# An antibody Fv against an Xre family transcriptional regulator

The target is an Xre family transcriptional regulator from Burkholderiales. The site is a largely helical surface where arginines lie among nonpolar and acidic residues.

Target sequence: MTASTALAFEARHLPHEGVAERFGRTVRRLRQARGWSQELLAARAELNRTYMGEIERASAMPSLQTAAKLAQALEVPLAELIQRCEPQLG

Starting Fv: VH: QVQLVQSGAEVKKPGSSVKVSCKASGGSFSIYFISWVRQAPGQGLEYLGYIIPGFDIRNYNEKFKGRVTITADKSTSTAYMELSSLRSEDTAVYYCARELFLYSNDEDNVQVWGQGTMVTVSS VL: DVVMTQSPLSLPVTLGQPASISCRSSQSLDNFFDGGTLNWFQQRPGQSPRRLIYKDSNRDSGVPDRFSGSGSGTDFTLKISRVEAEDVGVYYCMQTGHTPYTFGQGTKLEIK

In silico complex, binder last:
């Protein structure tokens, strides 16, 4: 289980890492694990390259349908991808 | 807290296989990134590959692809590295290391290392 | 494979003095999105490696602030502001921007 989410809560009382941030970091890490460029992932998911970059850095939050396209492109279950978007609260 | 405990030293003959285990003493593997690294005597570090247990995604250094297999058993919080067709140059200390799959912005990011497993390949 | 070249390979340092280790990659490690892919490790004699720096400049938890990482592109530096006796060991850089991940050849830090 992850470290102290209690400390994160007490430190700021701000949602400093929300769903979009966790989603983007998860996608990036999975893409890197596959050895793929952003261009390749975007092409596989039928997404614009610029939009792919926005998703990874969390300047855009994709629709559920876009998330499903990304999961399929990465060859992972959508449920597992979404699970990583949840806070690491105990 | 989490500690990584690796299986004990092994002496193997050329052509055989070795399987090294790496058990976490706490926490689930599903949120981690697990790496395997080796170090031949007197030499530097060499990356073998990794597994992301939550997604069962594996990546191997091409130098070892075909001979190395990395697996994980989430129910026992144990990762395994198997190296087949052993050669004398595979003599090394083999390490596992673990870090969070997603780095925390607010909290402790630490990579935890096992104690190492010496594998000696000799006739 | 991306080749990581460290300099110097042997670094004798007087206690209390600064030390600097360079790491150069054969390919750019730039990431169009923030976050870095260059890591630094310390291996004390007889011990497992220990990560000091991840994402170019972030210290692992528990790493003293006398250790700092900097750089971008192909050129990276680990600095120790004041070398202590416990800093003796071999230092490695490692990149995670390209598969397979690769280490530099190591820099042996000694007290002289």
């Amino acid at each position: 289980m992850t470290a102290s989410t209690a400390l994160a809560f007490e430190a700021r009382h701000l949602p400093h890492e929300g769903v979009a941030e966790r989603f983007g970091r998860t996608v990036r890490r999975l893409r890197q694990a596959r050895g793929w460029s952003q261009e390749l992932l975007a092409a596989r998911a039928e997404l614009n390259r610029t939009y792919m970059g926005e998703i990874e850095r969390a300047s855009a939050m994709p629709s559920l349908q876009t998330a499903a396209k990304l999961a399929q492109a990465l060859e992972v279950p959508l449920a597992e991808l979404i699970q990583r978007c949840e806070p690491q609260l105990g | 807290q989490v500690q990584l405990v690796q299986s004990g030293a092994e002496v193997k003959k050329p052509g055989s296989s070795v399987k090294v285990s790496c058990k976490a003493s706490g926490g689930s593997f599903s949120i981690y990134f697990i790496s395997w690294v080796r170090q031949a005597p007197g030499q530097g570090l060499e990356y073998l590959g990794y597994i992301i247990p939550g997604f069962d995604i594996r990546n191997y250094n091409e130098k070892f692809k075909g001979r190395v297999t990395i697996t994980a058993d989430k129910s026992t919080s144990t990762a395994y590295m198997e190296l087949s067709s052993l050669r004398s140059e595979d003599t090394a200390v083999y390490y596992c290391a673990r870090e969070l799959f997603l780095y925390s912005n607010d909290e402790d990011n630490v990579q935890v290392w096992g104690q190492g497993t010496m594998v000696t390949v000799s006739s | 494979d991306v080749v990581m070249t460290q300099s110097p390979l042997s670094l004798p340092v007087t206690l209390g003095q600064p030390a600097s280790i360079s790491c150069r990659s054969s390919q750019s490690l730039d990431n169009f999105f923030d976050g870095g892919t260059l890591n630094w490790f310390q291996q004390r004699p007889g011990q497992s490696p220990r990560r000091l720096i991840y994402k170019d400049s972030n210290r692992d938890s528990g790493v003293p602030d006398r250790f700092s990482g900097s750089g971008s592109g192909t050129d990276f530096t680990l600095k120790i502001s004041r070398v202590e006796a416990e800093d003796v060991g071999v230092y490695y850089c490692m990149q995670t921007g390209h598969t397979p991940y690769t280490f530099g050849q190591g820099t042996k830090l000694e007290i002289k």

All structures and effects here come from computation, not experiment. Binder residues are marked VH or VL, the rest are the target's, and numbering is sequential along each chain. Each round is made from, and compared with, the best design so far.

## The VH loops and CDR-L1

Round 1 combines VH Glu99→Thr and VH Glu107→Thr in CDR-H3, and predicted binding is reduced. Losing two negative charges could matter against so many arginines, but neither the start nor the variant docks convincingly, so no contact supports that idea.

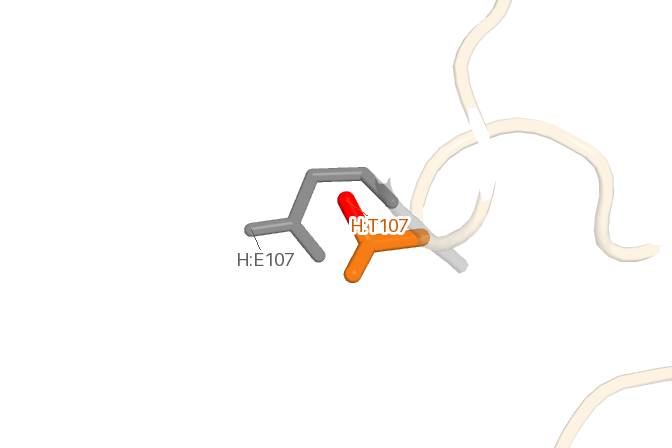
VH Glu107→Thr, with the old binder laid onto the new pose, the old side chain gray and the new one orange; target residues, blue elsewhere, are too distant to draw. In every panel, a dashed line is a polar contact in that particular model; the description keeps to bonds found in a majority of the models.

In round 2, VH Leu102→Ser, the modelled interface deteriorates. CDR-H3 trades a branched hydrocarbon for a small polar group, perhaps giving up useful packing surface, though the placement is too uncertain to tell.

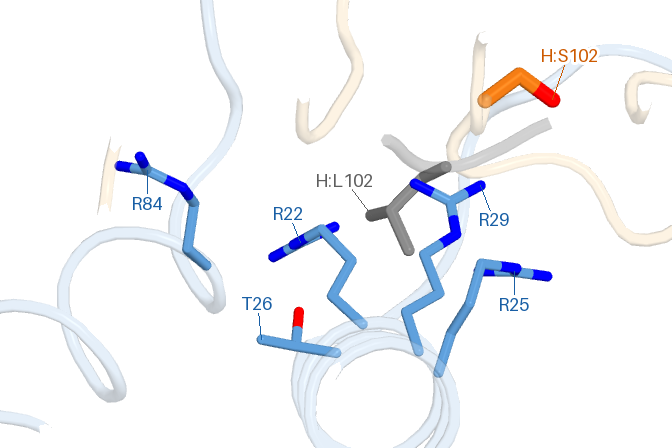
VH Leu102→Ser with target Arg22, Arg25, Thr26, Arg29 and Arg84.

Round 3 tries VH Phe55→Val in CDR-H2, which reduces predicted binding. There are no reliable contacts to consult, but valine is also hydrophobic, so the ring's size or shape may be what counts.

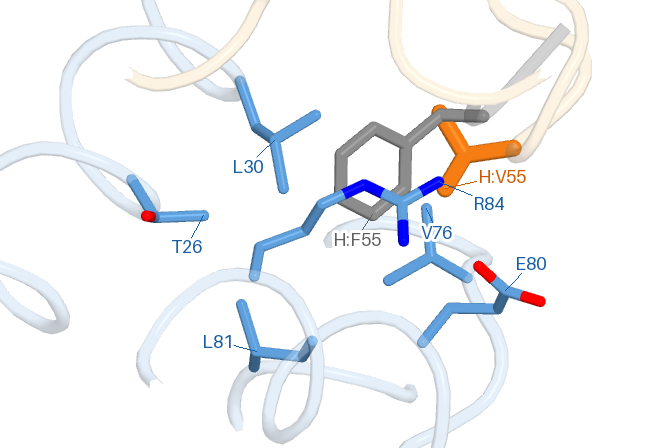
VH Phe55→Val with target Leu30, Val76, Glu80 and Arg84.

With VH Leu100→Val in round 4, predicted binding is essentially unchanged. CDR-H3 tolerates the shorter side chain, but the Fv still has no settled orientation, and the swap is not kept.

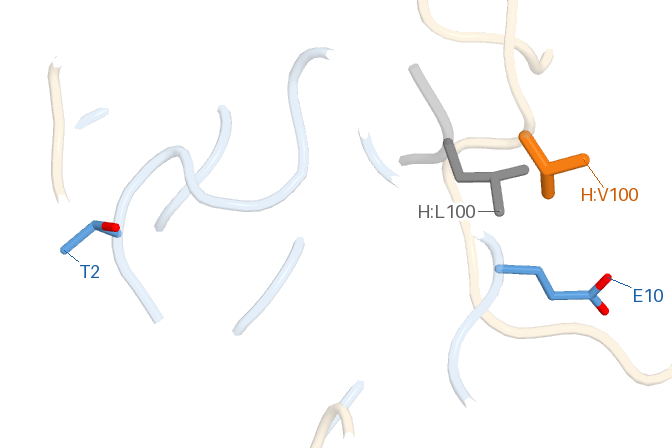
VH Leu100→Val with target Thr2 and Glu10.

Round 5 makes VH Phe101→Tyr, next along the loop, and the modelled interface deteriorates. The added hydroxyl would be costly to bury without a hydrogen-bond partner, although the uncertain docking leaves that a conjecture.

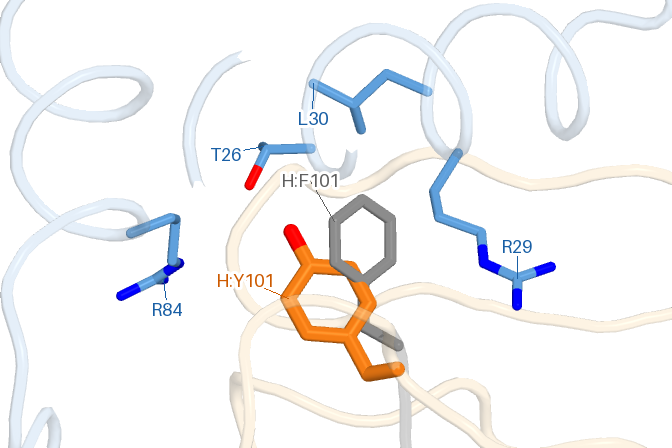
VH Phe101→Tyr with target Thr26, Arg29, Leu30 and Arg84.

In round 6, VL Asp34→Tyr reduces predicted binding. A small acid in CDR-L1 becomes a bulky neutral ring, and without a dependable pose the effects of charge and size cannot be separated.

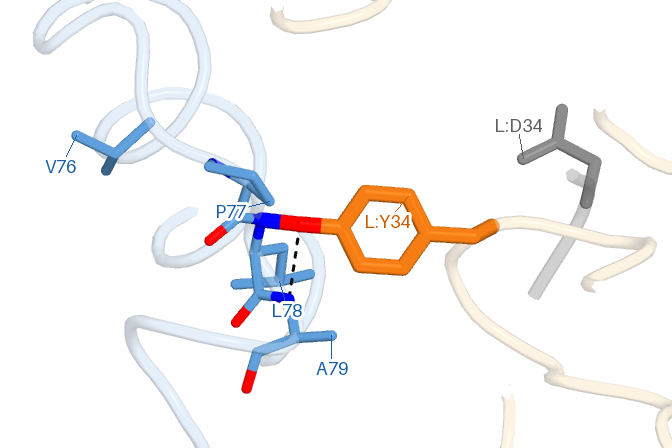
VL Asp34→Tyr, the old binder laid onto the new pose, with target Val76, Pro77, Leu78 and Ala79.

VH Ser30→Asn follows in round 7, and the modelled interface deteriorates. This CDR-H1 position stays polar and grows a little; no trustworthy contact explains the loss.

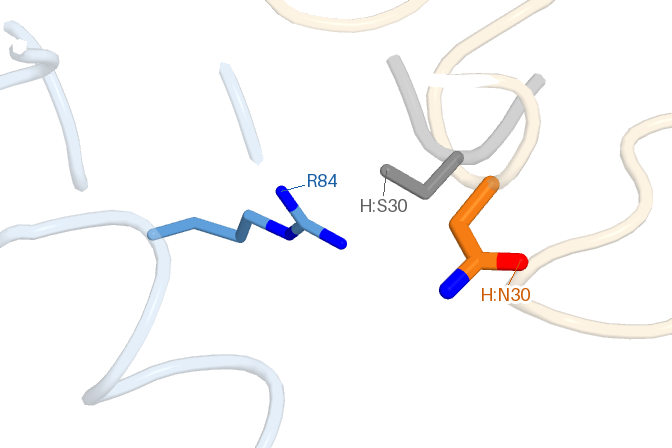
VH Ser30→Asn with target Arg84.

Round 8 pairs VH Phe33→Gln in CDR-H1 with VH Leu100→Glu in CDR-H3, leaving predicted binding about the same. Both hydrophobic side chains turn polar, but neither replacement engages the target consistently. The pair is dropped.

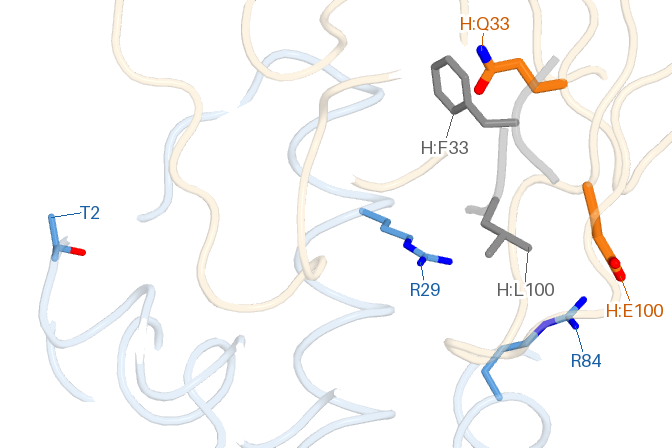
VH Phe33→Gln and VH Leu100→Glu with target Thr2, Arg29 and Arg84.

After VH Tyr50→Gly in round 9, predicted binding is reduced. Glycine removes the whole side chain and may loosen CDR-H2, an inference from chemistry alone because the complex remains poorly defined.

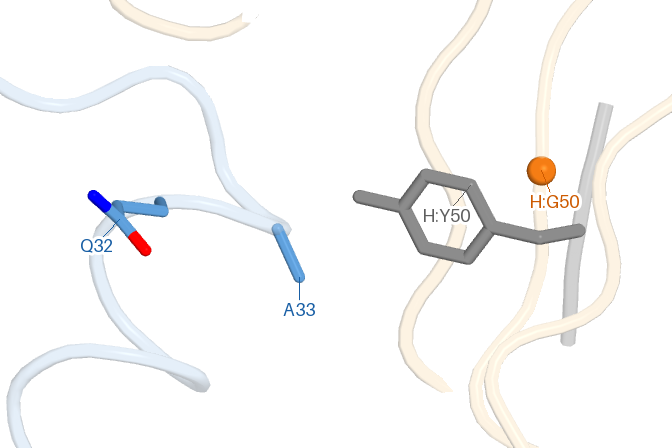
VH Tyr50→Gly with target Gln32 and Ala33.

Round 10 stays in CDR-H2 with VH Ile57→Leu, and the modelled interface deteriorates. The two residues are isomers, which suggests that branching matters here, though no firm contact shows how.

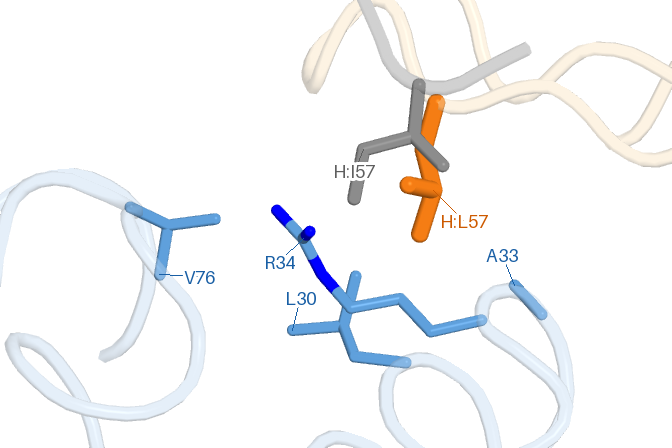
VH Ile57→Leu with target Leu30, Ala33, Arg34 and Val76.

In round 11, VH Asp106→Val lowers predicted binding. Again an acid leaves CDR-H3, and again the docking is too doubtful to identify a partner. The starting Fv remains the best design so far.

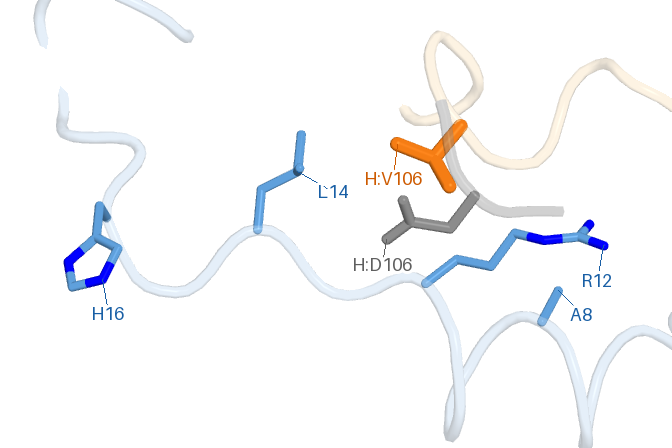
VH Asp106→Val with target Ala8, Arg12, Leu14 and His16.

## The VL side: CDR-L1 and CDR-L3

Round 12 makes VL Phe33→Asp in CDR-L1, and the modelled interface improves. Where there was no reliable pose, the aspartate now forms a salt bridge with target Arg31, rests against Arg28 and shares a backbone hydrogen bond with it. A carboxylate plausibly suits these arginines better than a phenyl ring, enough to outweigh the like charge of nearby target Glu56. The swap is carried forward.

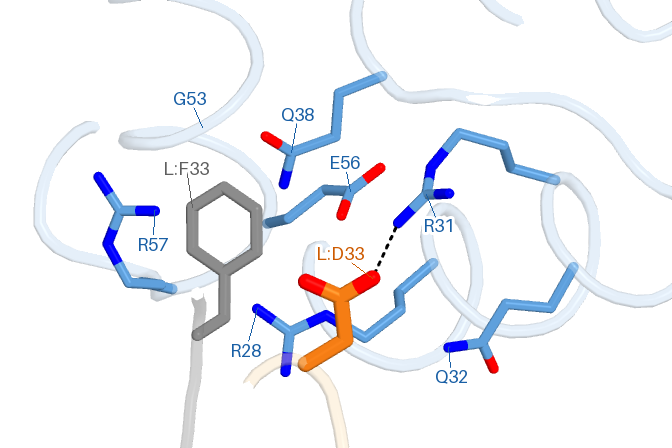
VL Phe33→Asp with target Arg28, Arg31, Gln32 and Glu56.

With VL Thr99→Arg in round 13, predicted binding is improved. The CDR-L3 threonine had no lasting contact, whereas arginine hydrogen-bonds to the backbone of target Gln32. Its reach to a carbonyl may explain why a positive residue helps on this basic surface. Elsewhere, VH Leu102 gains packing against target Arg29. This becomes the best design so far.

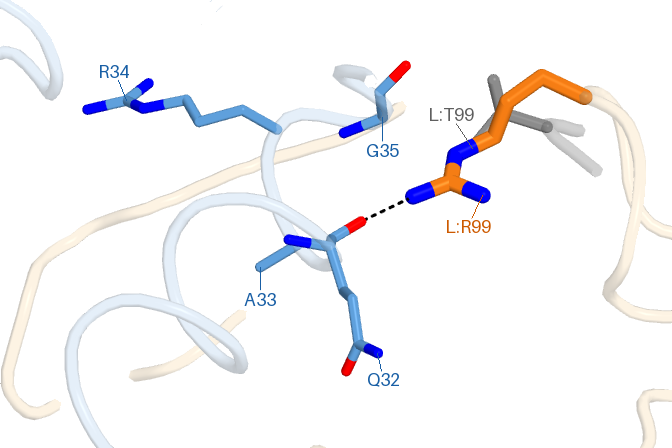
VL Thr99→Arg with target Gln32, Ala33, Arg34 and Gly35.

## CDR-H3 and its neighbouring loops

Round 14 tries VH Ser104→Thr, and predicted binding is roughly unchanged. Serine had no regular partner, and threonine only grazes target Glu17 and Arg25. The pose shifts with no evident benefit, and serine stays.

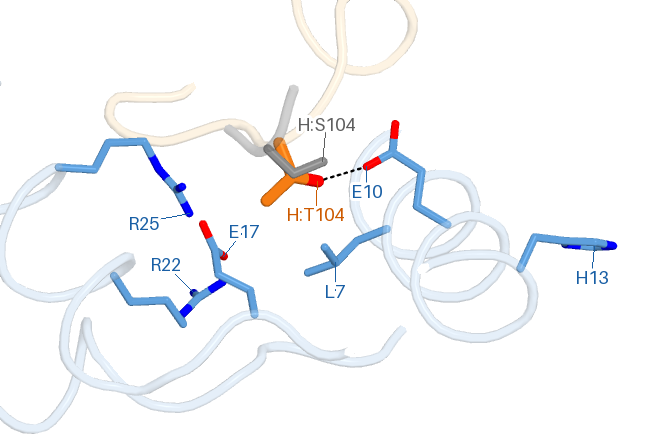
VH Ser104→Thr with target Glu17, Arg22 and Arg25.

Round 15 combines VH Ile31→Asp and VH Asn105→Pro, and the modelled interface improves. In CDR-H1, isoleucine only brushed target Arg84, while aspartate forms a salt bridge with it. In CDR-H3, asparagine had no stable contact, while proline lightly touches target Glu17 and Arg25 and may stiffen the loop.

The neighbours adjust too. VH Ser30 gains a backbone hydrogen bond to target Arg84, VH Phe33 settles against Arg29 and VH Phe101 against Thr26, while VH Leu102 loses its packing with Thr26, Arg29 and Arg84. The salt bridge is an attractive explanation, but neither swap is tested alone, so the credit belongs to the pair. Both are kept.

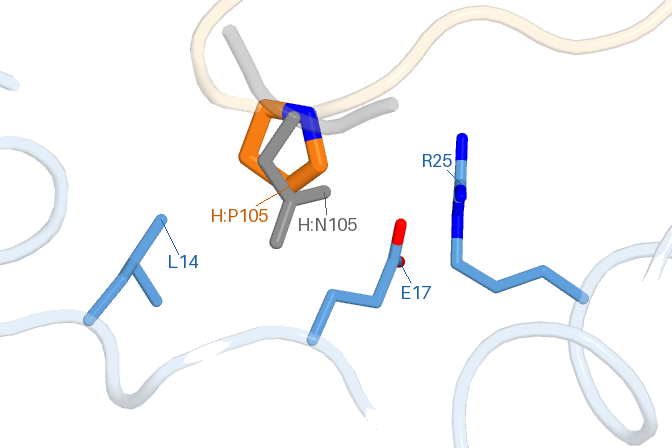
VH Asn105→Pro, the old binder laid onto the new pose, with target Leu14, Glu17 and Arg25.

In round 16, VH Leu102→Arg sharply reduces predicted binding. Leucine lay against target Arg25; with arginine there, the Fv no longer docks convincingly. Repulsion is a likely cause, since leucine can lie along an arginine without bringing a positive charge of its own. Leucine stays.

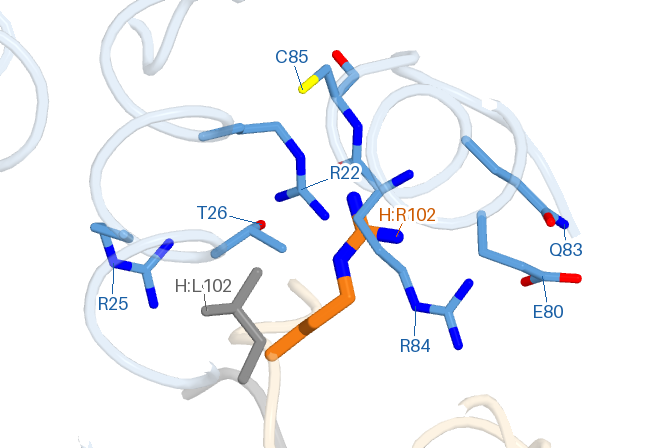
VH Leu102→Arg, laid onto the earlier design's pose, with target Arg22, Arg25, Thr26 and Arg84.

Round 17 pairs VH Phe101→Glu with VL Arg99→Trp, and the modelled interface deteriorates severely. Glutamate keeps the backbone hydrogen bond to target Arg29 but loses the ring's packing against Thr26, Arg29 and Leu30. Tryptophan finds no steady partner where arginine bonded to the backbone of target Gln32 and Ala33.

The pose also moves. VH Ser30 loses its hydrogen bond to target Arg84, VH Leu102 leaves Arg25, and VL Asp33 loses its salt bridge with Arg31. In exchange, VH Phe33 meets target Ala33, while Arg29 gains packing from VH Leu100 and a backbone hydrogen bond with VH Leu102, apparently too little to compensate. Either swap or both could be responsible, and neither is kept.

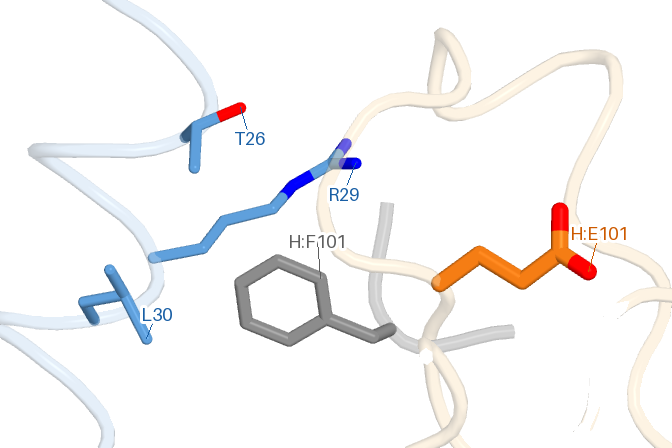
VH Phe101→Glu with target Thr26, Arg29 and Leu30.

VH Tyr103→Pro, in round 18, leaves predicted binding much as it was. The backbone hydrogen bond to target Arg25 survives, suggesting that the aromatic ring contributes little. Target Thr26 now packs with VH Leu102 instead of VH Phe101, and VL Asp34 loses its packing against target Arg28. The swap is not carried forward.

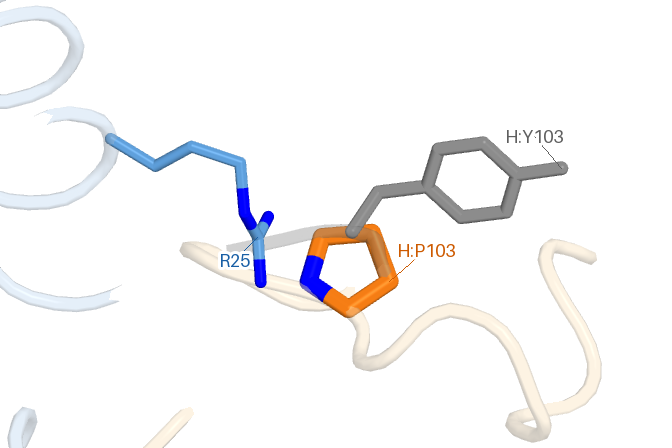
VH Tyr103→Pro with target Arg25.

## The whole interface

The best design overall comes from round 15 and carries VH Ile31→Asp, VH Asn105→Pro, VL Phe33→Asp and VL Thr99→Arg. Its predicted binding is greatly improved over the start, and its interface is modelled with confidence.

Final Fv: VH: QVQLVQSGAEVKKPGSSVKVSCKASGGSFSDYFISWVRQAPGQGLEYLGYIIPGFDIRNYNEKFKGRVTITADKSTSTAYMELSSLRSEDTAVYYCARELFLYSPDEDNVQVWGQGTMVTVSS VL: DVVMTQSPLSLPVTLGQPASISCRSSQSLDNFDDGGTLNWFQQRPGQSPRRLIYKDSNRDSGVPDRFSGSGSGTDFTLKISRVEAEDVGVYYCMQTGHRPYTFGQGTKLEIK

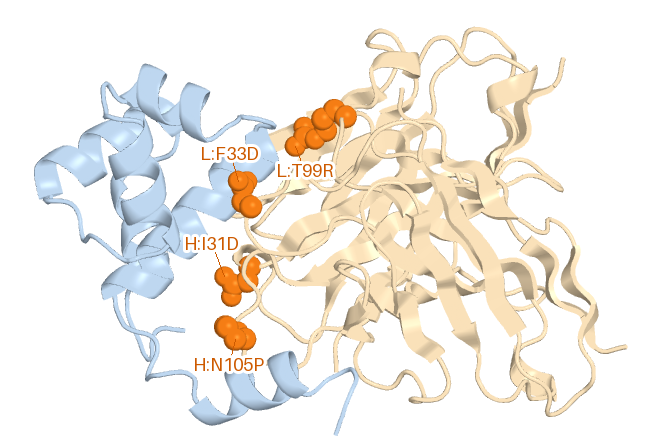
The final complex, with the target pale blue, the binder pale orange and the side chains that differ from the start as orange spheres.

The predictions favor short acids facing the target's arginines: VL Asp33 at Arg28 and Arg31, and VH Asp31 at Arg84, the latter tested only alongside VH Pro105. They also favor a long hydrogen-bond donor, VL Arg99, reaching the backbone of target Gln32 and Ala33.

Alongside these polar contacts, they favor aromatic and aliphatic packing. VH Phe101 covers target Thr26, Arg29 and Leu30, and VH Phe55 lies against Leu30, Val76, Glu80 and Arg84. VH Tyr50 and VH Ile57 meet target Ala33, and VH Leu102 rests on Arg25. Two small polar residues also look worth keeping, VH Ser30 at target Arg84 and VL Asp34 at Arg28. Replacing any of these seven in the starting Fv reduces predicted binding, although those comparisons lack a reliable pose. VH positions 100, 103 and 104 appear more forgiving.

The predictions argue against removing loop acids, shrinking the CDR-H2 aromatics, making VH Phe101 more polar and, especially, putting a positive charge at VH position 102 beside target Arg25.